Side-chain replacements in a minibinder for an anti-sigma factor antagonist

The target is an anti-sigma factor antagonist from the Bacteroidota/Chlorobiota group.

Target sequence: MNEKLQILKERTEDVEIIFVGGILDAHTAPILENSIKETIENGIVRIIFNLKDLEYISSAGLGVFMAFIEEIRNKNGDFKFAEMKEKIYSIFELLGFHLIFDILKSNDEAINYFKNNYLKKNEW

Starting binder sequence: MKLSEEEVRELVKERLREKVEEYEGDPIADLIFDFLYHAVEYSPSIAEELVERQIEVAEENGEDFSEEFIEDLKEILRILRRRRQ

The predicted pose of the binder on its target:
Amino acid sequence: MNEKLQILKERTEDVEIIFVGGILDAHTAPILENSIKETIENGIVRIIFNLKDLEYISSAGLGVFMAFIEEIRNKNGDFKFAEMKEKIYSIFELLGFHLIFDILKSNDEAINYFKNNYLKKNEW
Amino acid sequence: MKLSEEEVRELVKERLREKVEEYEGDPIADLIFDFLYHAVEYSPSIAEELVERQIEVAEENGEDFSEEFIEDLKEILRILRRRRQ
């Protein structure tokens, strides 16, 4: 498999948008993991994952988000997802992600959710 | 109730490993159990919440999920809840 994962970051105030494109699987997951680690090390805990160009995600890829979410929320941050394709959304819905994370239509909507302090309840 | 977080993590992982094998050839069940394996590795409390939501979804769509599958999720949830007193 060609392990082509593309990561691009944009910073807006205290929010970082991480664009994730291509294939997120066990082979490429460390790339995203390292990118998230860098963002946290820079003191940013409000992260938007823009998945517009994400074509494939495996269970190992989904696990990357789980590796960091507890730390992020303990620091009063969160993950939000934006612009994913219908096929990716179906996977998130099947796993229950849509009930514990905000999945939004655009980066601007996700930024507004952070500004308005909207938090997705997940039974805590 | 009586089990440490590490004991629960290991017990849940073993049960999930068994379920991935039992449901081989069912891509939906395989994805769910394999993902939960990763989730419990990182955070048993988040895994517990995910399993609760998955049971809720499966019960609301009972035509798409067998009683056996739902009971298997409930078994995982019961084990995860043994972290609590």
């Amino acid at each position: 498999m060609n392990e082509k994962l593309q990561i691009l970051k944009e910073r807006t105030e205290d929010v970082e948008i991480i664009f994730v494109g291509g294939i997120l699987d066990a082979h490429t997951a460390p790339i995203l993991e390292n990118s998230i680690k860098e963002t946290i090390e820079n003191g940013i805990v409000r992260i938007i994952f823009n998945l517009k160009d994400l074509e494939y995600i495996s269970s190992a890829g989904l696990g990357v988000f789980m590796a960091f979410i507890e730390e992020i929320r303990n620091k009063n941050g969160d993950f939000k997802f934006a612009e994913m394709k219908e096929k990716i959304y179906s996977i998130f819905e099947l796993l229950g992600f849509h009930l514990i994370f905000d999945i939004l239509k655009s980066n601007d909507e996700a930024i507004n959710y952070f500004k308005n302090n909207y938090l997705k309840k997940n039974e805590w | 109730m009586k089990l440490s977080e590490e004991e629960v993590r290991e017990l849940v992982k073993e049960r999930l490993r068994e379920k991935v094998e039992e449901y081989e050839g069912d891509p939906i069940a395989d994805l769910i159990f394999d993902f939960l394996y990763h989730a419990v590795e990182y955070s048993p409390s988040i895994a517990e919440e995910l399993v609760e939501r998955q049971i809720e979804v499966a019960e609301e769509n009972g035509e798409d999920f067998s009683e056996e599958f739902i009971e298997d999720l409930k078994e995982i949830l019961r084990i995860l809840r043994r972290r609590r007193q």

All structures and changes in binding described here are computer predictions, not laboratory measurements.

What happens if the starting binder, our first baseline, receives Asp34Glu and Tyr42Leu? Both sit on its second helix, where Asp34 hydrogen-bonds to the target's Ser59 and Tyr42 lies against the target's Met66 and Ala67. The candidate is predicted to bind worse and is set aside. It has no reliable placement on the target, so we cannot read its contacts or tell which replacement is responsible.

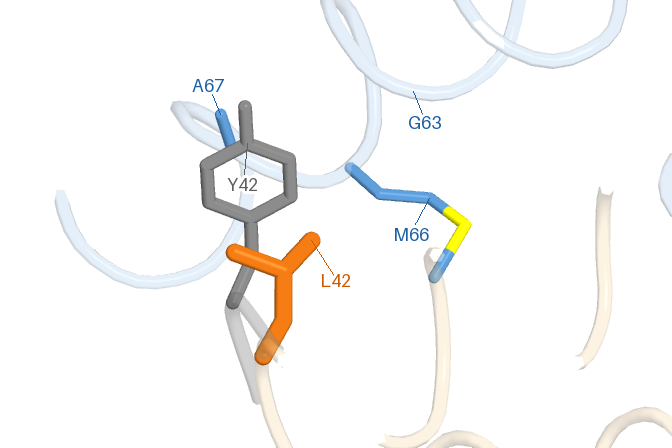
Tyr42Leu near the target's Gly63, Met66 and Ala67, with the old side chain in gray, the new one in orange and target residues in blue. Each close-up shows one of several predicted models, with close polar atoms joined by dashes; only those that persist from model to model count as bonds in the text.

Does a residue with no lasting target contact matter? Take Asp30Pro, on the binder's second helix. This candidate scores below the baseline, and its bound position is uncertain. Proline lacks the backbone NH used in helical hydrogen bonds, so it may distort the helix that presents the neighboring contact residues.

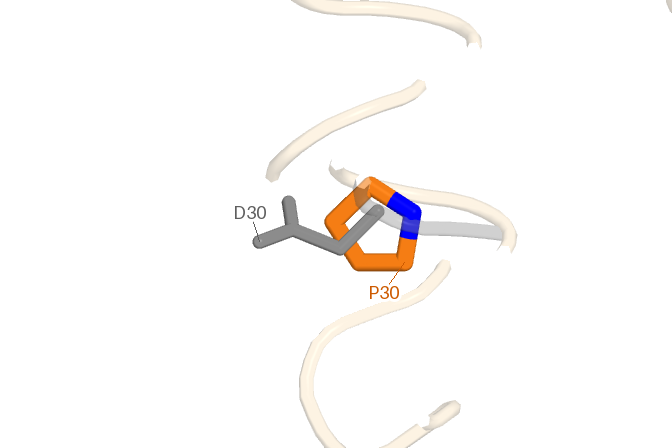
Asp30Pro, with no target residue near enough to be drawn.

Ser43, in a binder loop, hydrogen-bonds to the target's Glu70, so what would Ser43Lys do? The result is expected to be a weaker binder, and no convincing complex emerges. Opposite charges look attractive on paper, but a long, flexible lysine may fit poorly where a short hydroxyl side chain already reaches its partner.

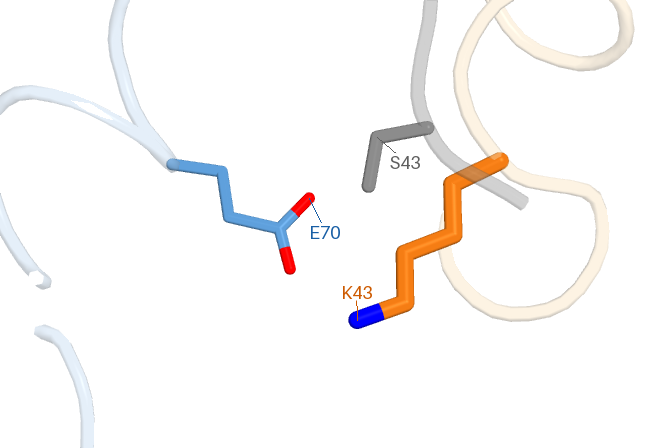
Ser43Lys beside the target's Glu70.

How do Glu49His and Gln54Leu fare together on the binder's third helix? Glu49 rests on the target's Ile100, while Gln54 touches the target's Leu95 and hydrogen-bonds to its backbone. The pair is predicted to bind worse, leaving the baseline unchanged. The docking is too uncertain to interpret. Leucine's side chain cannot make glutamine's hydrogen bond, but either replacement could be at fault.

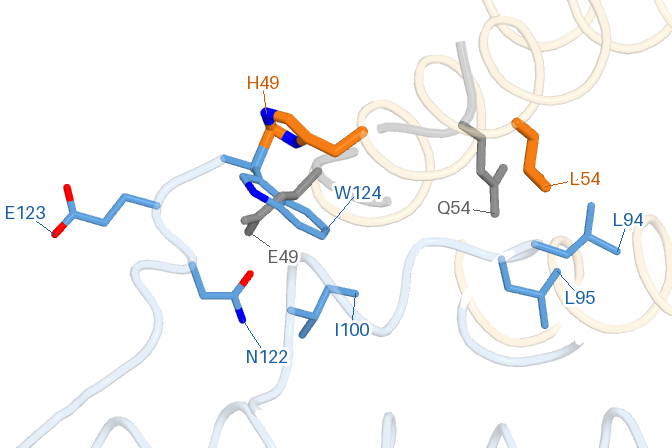
Gln54Leu and Glu49His, with the target's Leu94, Leu95, Ile100 and Trp124.

What about Ile32Val with Ala39Gly, each removing a carbon from the second helix? The binder's Ile32 meets the target's Leu94, and its Ala39 only grazes the target's Met66. The candidate scores below the baseline, with no trustworthy binding arrangement. Valine may leave a gap, and glycine tends to loosen helices, though the two effects cannot be separated here.

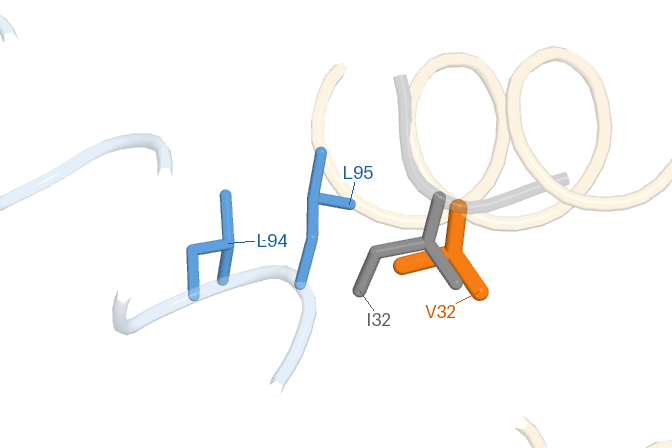
Ile32Val near the target's Leu94 and Leu95.

Now consider Ile28Val with Leu50Ile: how does the binder respond? Ile28, on the second helix, touches the target's Leu94, and Leu50, on the third, touches the target's Phe97 and Ile100. The candidate scores about level with the baseline, which stays. Val28 still reaches Leu94, and Ile50 keeps Ile100 but loses Phe97. The binder's Gln54 also gives up its hydrogen bond to the target's Leu95. Similar hydrophobic side chains seem to preserve enough of the fit.

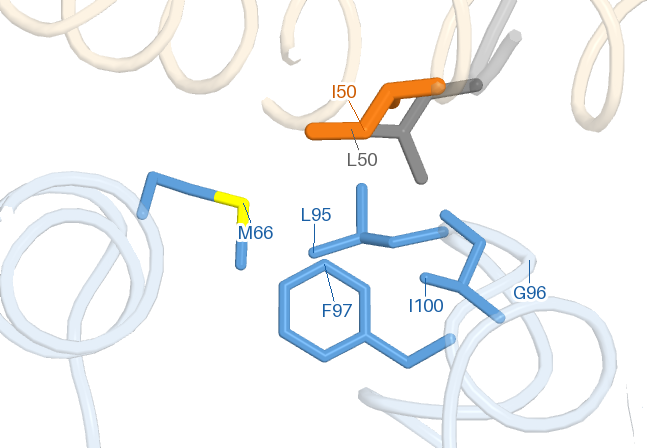
Leu50Ile among the target's Met66, Phe97 and Ile100.

What does Gln54Leu do alone, at the binder position that touches and hydrogen-bonds to the target's Leu95? It is expected to give a weaker binder, again without a dependable placement. This replacement is therefore enough to hurt the prediction. A polar group probably suits the exposed target backbone, although the previous candidate lost that particular bond at no evident cost, so the bond cannot be the whole explanation.

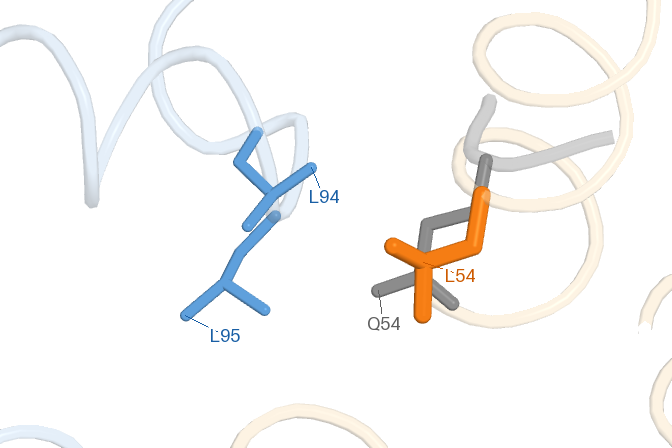
Gln54Leu next to the target's Leu94 and Leu95.

Suppose the second helix takes Leu31Phe and His38Phe. Where does that leave a binder whose Leu31 touches the target's Ser59, and whose His38 touches Ser59 and Ala60? The candidate is predicted to bind better and becomes the baseline. Phe31 spreads across the target's Ser58, Ser59, Leu62, Ile91 and Leu95, while Phe38 keeps histidine's partners. The binder's Leu50 also gains the target's Gly96. The ring at 31 plausibly fills a hydrophobic hollow that leucine left open, but the gain belongs to the pair.

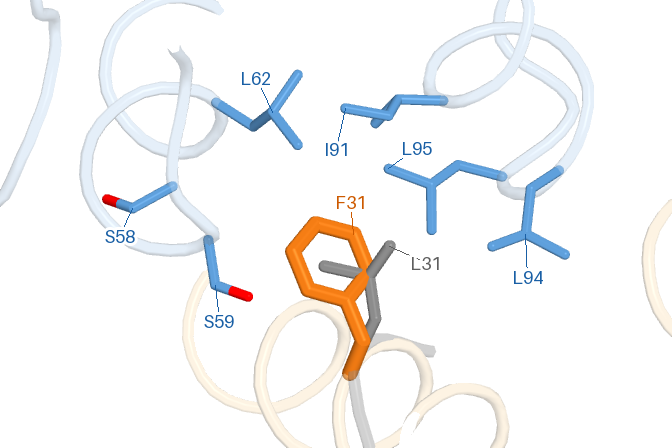
Leu31Phe with the target's Ser58, Ser59, Leu62, Ile91 and Leu95.

What would a ring do on the third helix, through Leu50Trp? The binder's Leu50 now nestles against the target's Met66, Gly96, Phe97 and Ile100. The candidate scores far below the baseline and has no credible bound structure. This site is already closely packed, and tryptophan is probably too bulky for it.

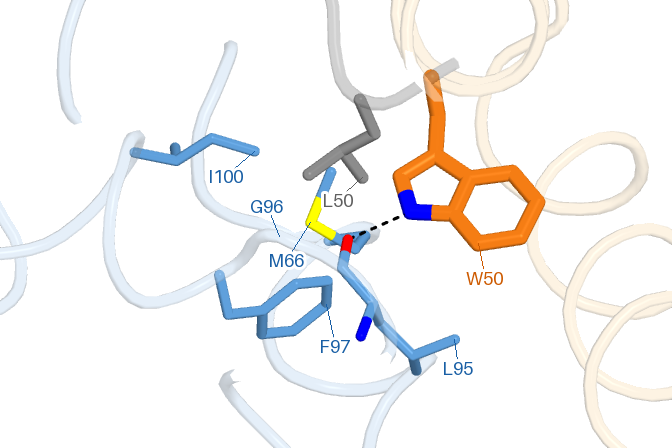
Leu50Trp among the target's Met66, Gly96, Phe97 and Ile100.

How about Ser43Thr together with Glu49Ile? The binder's loop serine hydrogen-bonds to the target's Glu70, and its glutamate lies on the target's Ile100. This is expected to be a much stronger binder, and both replacements go into the baseline.

Thr43 now leans on the target's Met66 in place of that hydrogen bond, and Ile49 meets the target's Trp124. The binder's Phe38 gains the target's Gly63 and its Ile46 gains Ile100, while its Leu50 leaves Met66 and Phe97. Its Gln54 switches its backbone partner from the target's Leu95 to Leu94. Adding a methyl group and removing a charge likely suit this greasy surface, though neither replacement is tested alone.

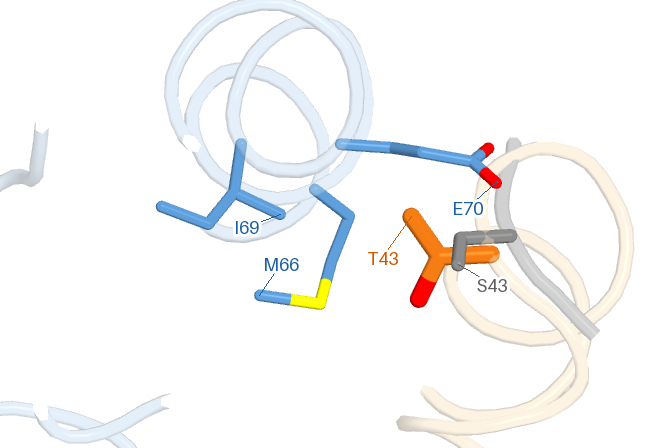
Ser43Thr near the target's Met66, Ile69 and Glu70.

What follows from Ala39His with Leu50Val? The binder's Ala39 merely brushes the target's Met66, and its Leu50 rests on the target's Gly96. The candidate is predicted to bind far worse, with no well-defined position on the target. Histidine could crowd the space that alanine occupies, or valine could be too short where leucine and isoleucine fit. This pair cannot tell us which.

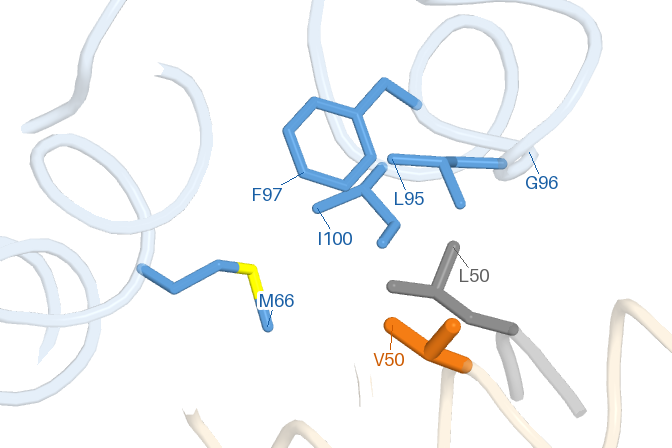
Leu50Val near the target's Leu95, Gly96, Phe97 and Ile100.

Arg53, on the binder's third helix, lies against the target's Leu99, so what should we expect of Arg53His? The candidate scores far above the baseline and takes its place. His53 hydrogen-bonds to the backbone of the target's Glu93 and sits against Gly96, His98 and Leu99. The binder's Gln54 returns from the target's Leu94 to Leu95, touching it and bonding to its backbone. The gain comes from a single replacement, probably because a compact polar ring fits this turn of the target more snugly than flexible arginine.

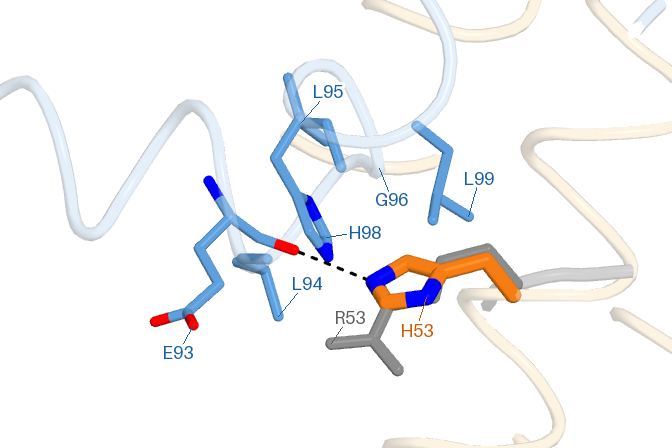
Arg53His with the target's Glu93, Gly96, His98 and Leu99.

What does Tyr42Asp do, given that the binder's tyrosine covers the target's Met66 and Ala67? The candidate is predicted to bind about as well as the baseline and is not adopted. Asp42 keeps Ala67 and loses Met66. The ring thus seems dispensable in this design, and the contacts do not explain why the earlier pair containing leucine here did poorly.

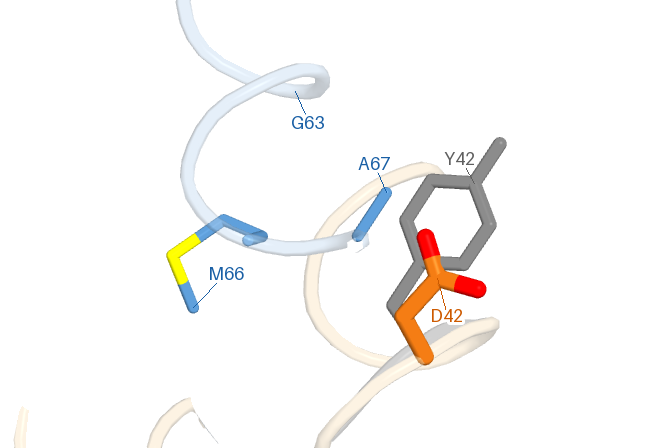
Tyr42Asp near the target's Gly63, Met66 and Ala67.

And if we combine Phe31Val with Ser45Thr? The binder's Phe31 spans the target's Ser58, Ser59, Leu62, Ile91 and Leu95, whereas Ser45, on its third helix, has no stable target partner. We get what is expected to be a weaker binder. Val31 loses the ring's packing and makes only a backbone hydrogen bond to Ser59, and the binder's Asp34 loses its own bond to that serine. Thr45 also stays clear of the target, so the emptied hollow is the likelier cause.

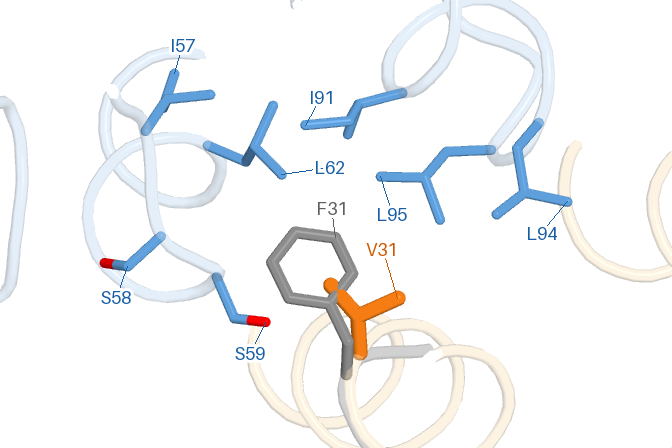
Phe31Val with the target's Ser59, Leu62, Ile91 and Leu95.

How does leucine compare with phenylalanine, in Phe31Leu and Phe38Leu? The binder's Phe31 occupies the hollow just described, and its Phe38 covers the target's Ser59, Ala60 and Gly63. The candidate scores below the baseline, so both rings stay. Leu31 reaches only Ser59 and Leu95, and Leu38 only Ser59. The binder's Gln54 leaves the target's Leu95, and both it and His53 hydrogen-bond to the backbone of the target's Leu94. The lost coverage suggests that size and flatness matter in at least one of these places.

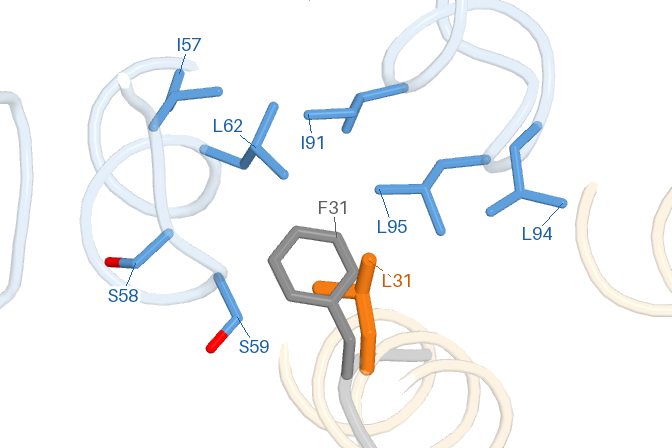
Phe31Leu with the target's Ser59, Leu62, Ile91 and Leu95.

What difference does a hydroxyl make, in Phe38Tyr, where the binder's ring lies over the target's Ser59, Ala60 and Gly63? Predicted binding is essentially unchanged, and the baseline keeps phenylalanine. Tyr38 has the same partners and adds no hydrogen bond to the target. The flat ring appears to do the work on this patch of small residues.

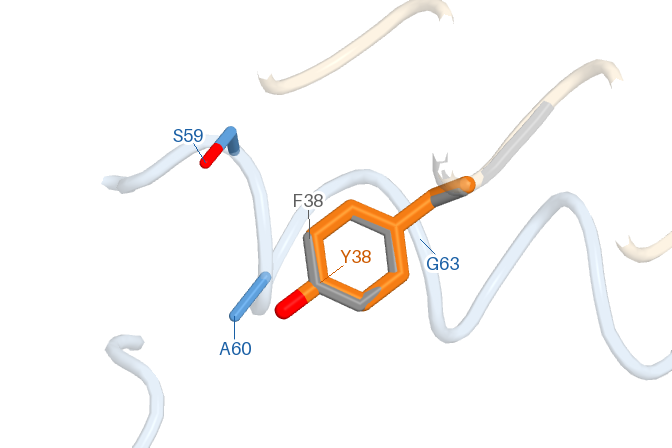
Phe38Tyr over the target's Ser59, Ala60 and Gly63.

What if Phe38Tyr, on that same patch, comes with Val57Lys? Val57, on the binder's third helix, is only just within reach of the target's Leu94. The candidate scores much like the baseline and is left behind. Tyr38 keeps its partners and Lys57 settles against Leu94, while the binder's Gln54 leaves the target's Leu95 to bond to Leu94's backbone. One contact may simply offset another.

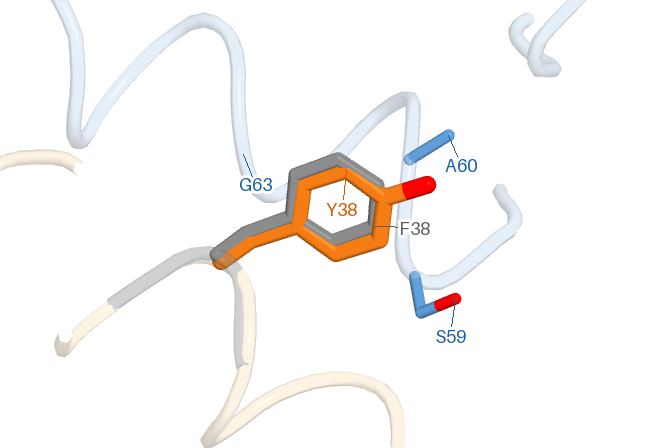
Phe38Tyr beside the target's Ser59, Ala60 and Gly63, in the candidate that also carries Val57Lys.

How does Phe38Tyr combine with Asp34Glu? Both original binder residues touch the target's Ser59, and the aspartate hydrogen-bonds to it. The candidate is expected to be neither a stronger nor a weaker binder, so the baseline stands. Tyr38 sits as before. Glu34 still touches Ser59 but loses the bond, and the backbone of the binder's Phe31 forms one to Ser59, perhaps compensating. Glutamate is tolerated here, although it was part of an unfavorable pair in the starting design.

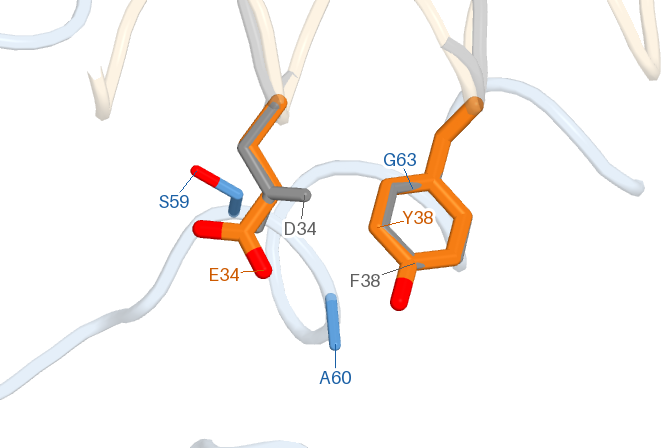
Phe38Tyr and Asp34Glu near the target's Ser59, Ala60 and Gly63.

What about Phe38Tyr with Ile70Val? The binder's Phe38 covers the target's Ser59, Ala60 and Gly63, while Ile70, on its fourth helix, makes no regular target contact. The candidate scores on a par with the baseline and is not carried forward. Tyr38 keeps those partners, and Val70 remains outside the interface, which may be why it matters little. The binder's His53 gains a bond to the backbone of the target's Leu94, and its Thr43 loses touch with the target's Glu70.

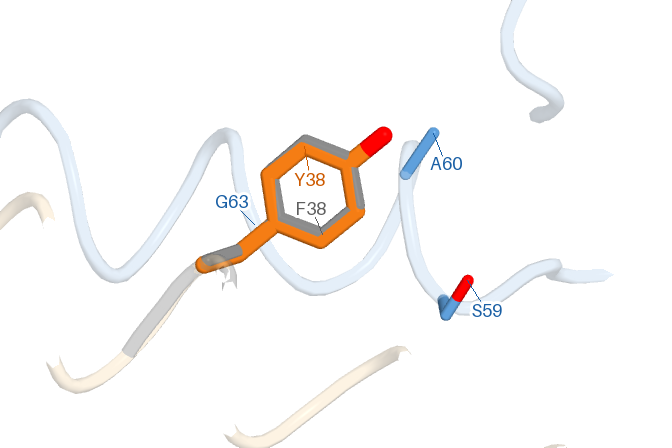
Phe38Tyr above the target's Ser59, Ala60 and Gly63, in the candidate that also carries Ile70Val.

The best design overall carries Leu31Phe, His38Phe, Ser43Thr, Glu49Ile and Arg53His. It is predicted to bind far better than the starting binder, with a confidently modelled interface.

Final binder sequence: MKLSEEEVRELVKERLREKVEEYEGDPIADFIFDFLYFAVEYTPSIAEILVEHQIEVAEENGEDFSEEFIEDLKEILRILRRRRQ

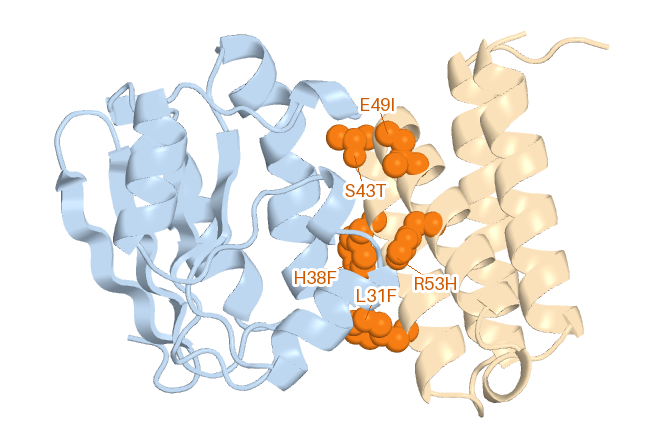
The whole final complex, with the target in pale blue, the binder in pale orange and side chains that differ from the start as orange spheres.

So what does this target want? On the binder's second helix, the predictions favor phenylalanine at 31, in the hollow by the target's Leu62, Ile91 and Leu95, and either phenylalanine or tyrosine at 38, over Ser59, Ala60 and Gly63. The binder's Ile32 covers the target's Leu94, and its Phe35, never varied, meets Leu62, Met66, Leu95 and Phe97. Binder positions 34 and 42 appear more forgiving.

Around the target's Met66 and Ile100, the predictions favor a small threonine at binder position 43 paired with isoleucine at 49, alongside the unchanged Ile46 and a medium-sized hydrophobic side chain at 50. Along the target's backbone from Glu93 to Leu95, they favor hydrogen-bonding side chains: histidine at binder position 53 and glutamine at 54.

They count against proline at binder position 30, lysine at 43, tryptophan at 50 and leucine at 54. With less certainty, since these replacements came in pairs, they also discourage shrinking the side chains at 31, 32 or 38, using valine at 50, and exchanging the alanine at 39 for glycine or histidine.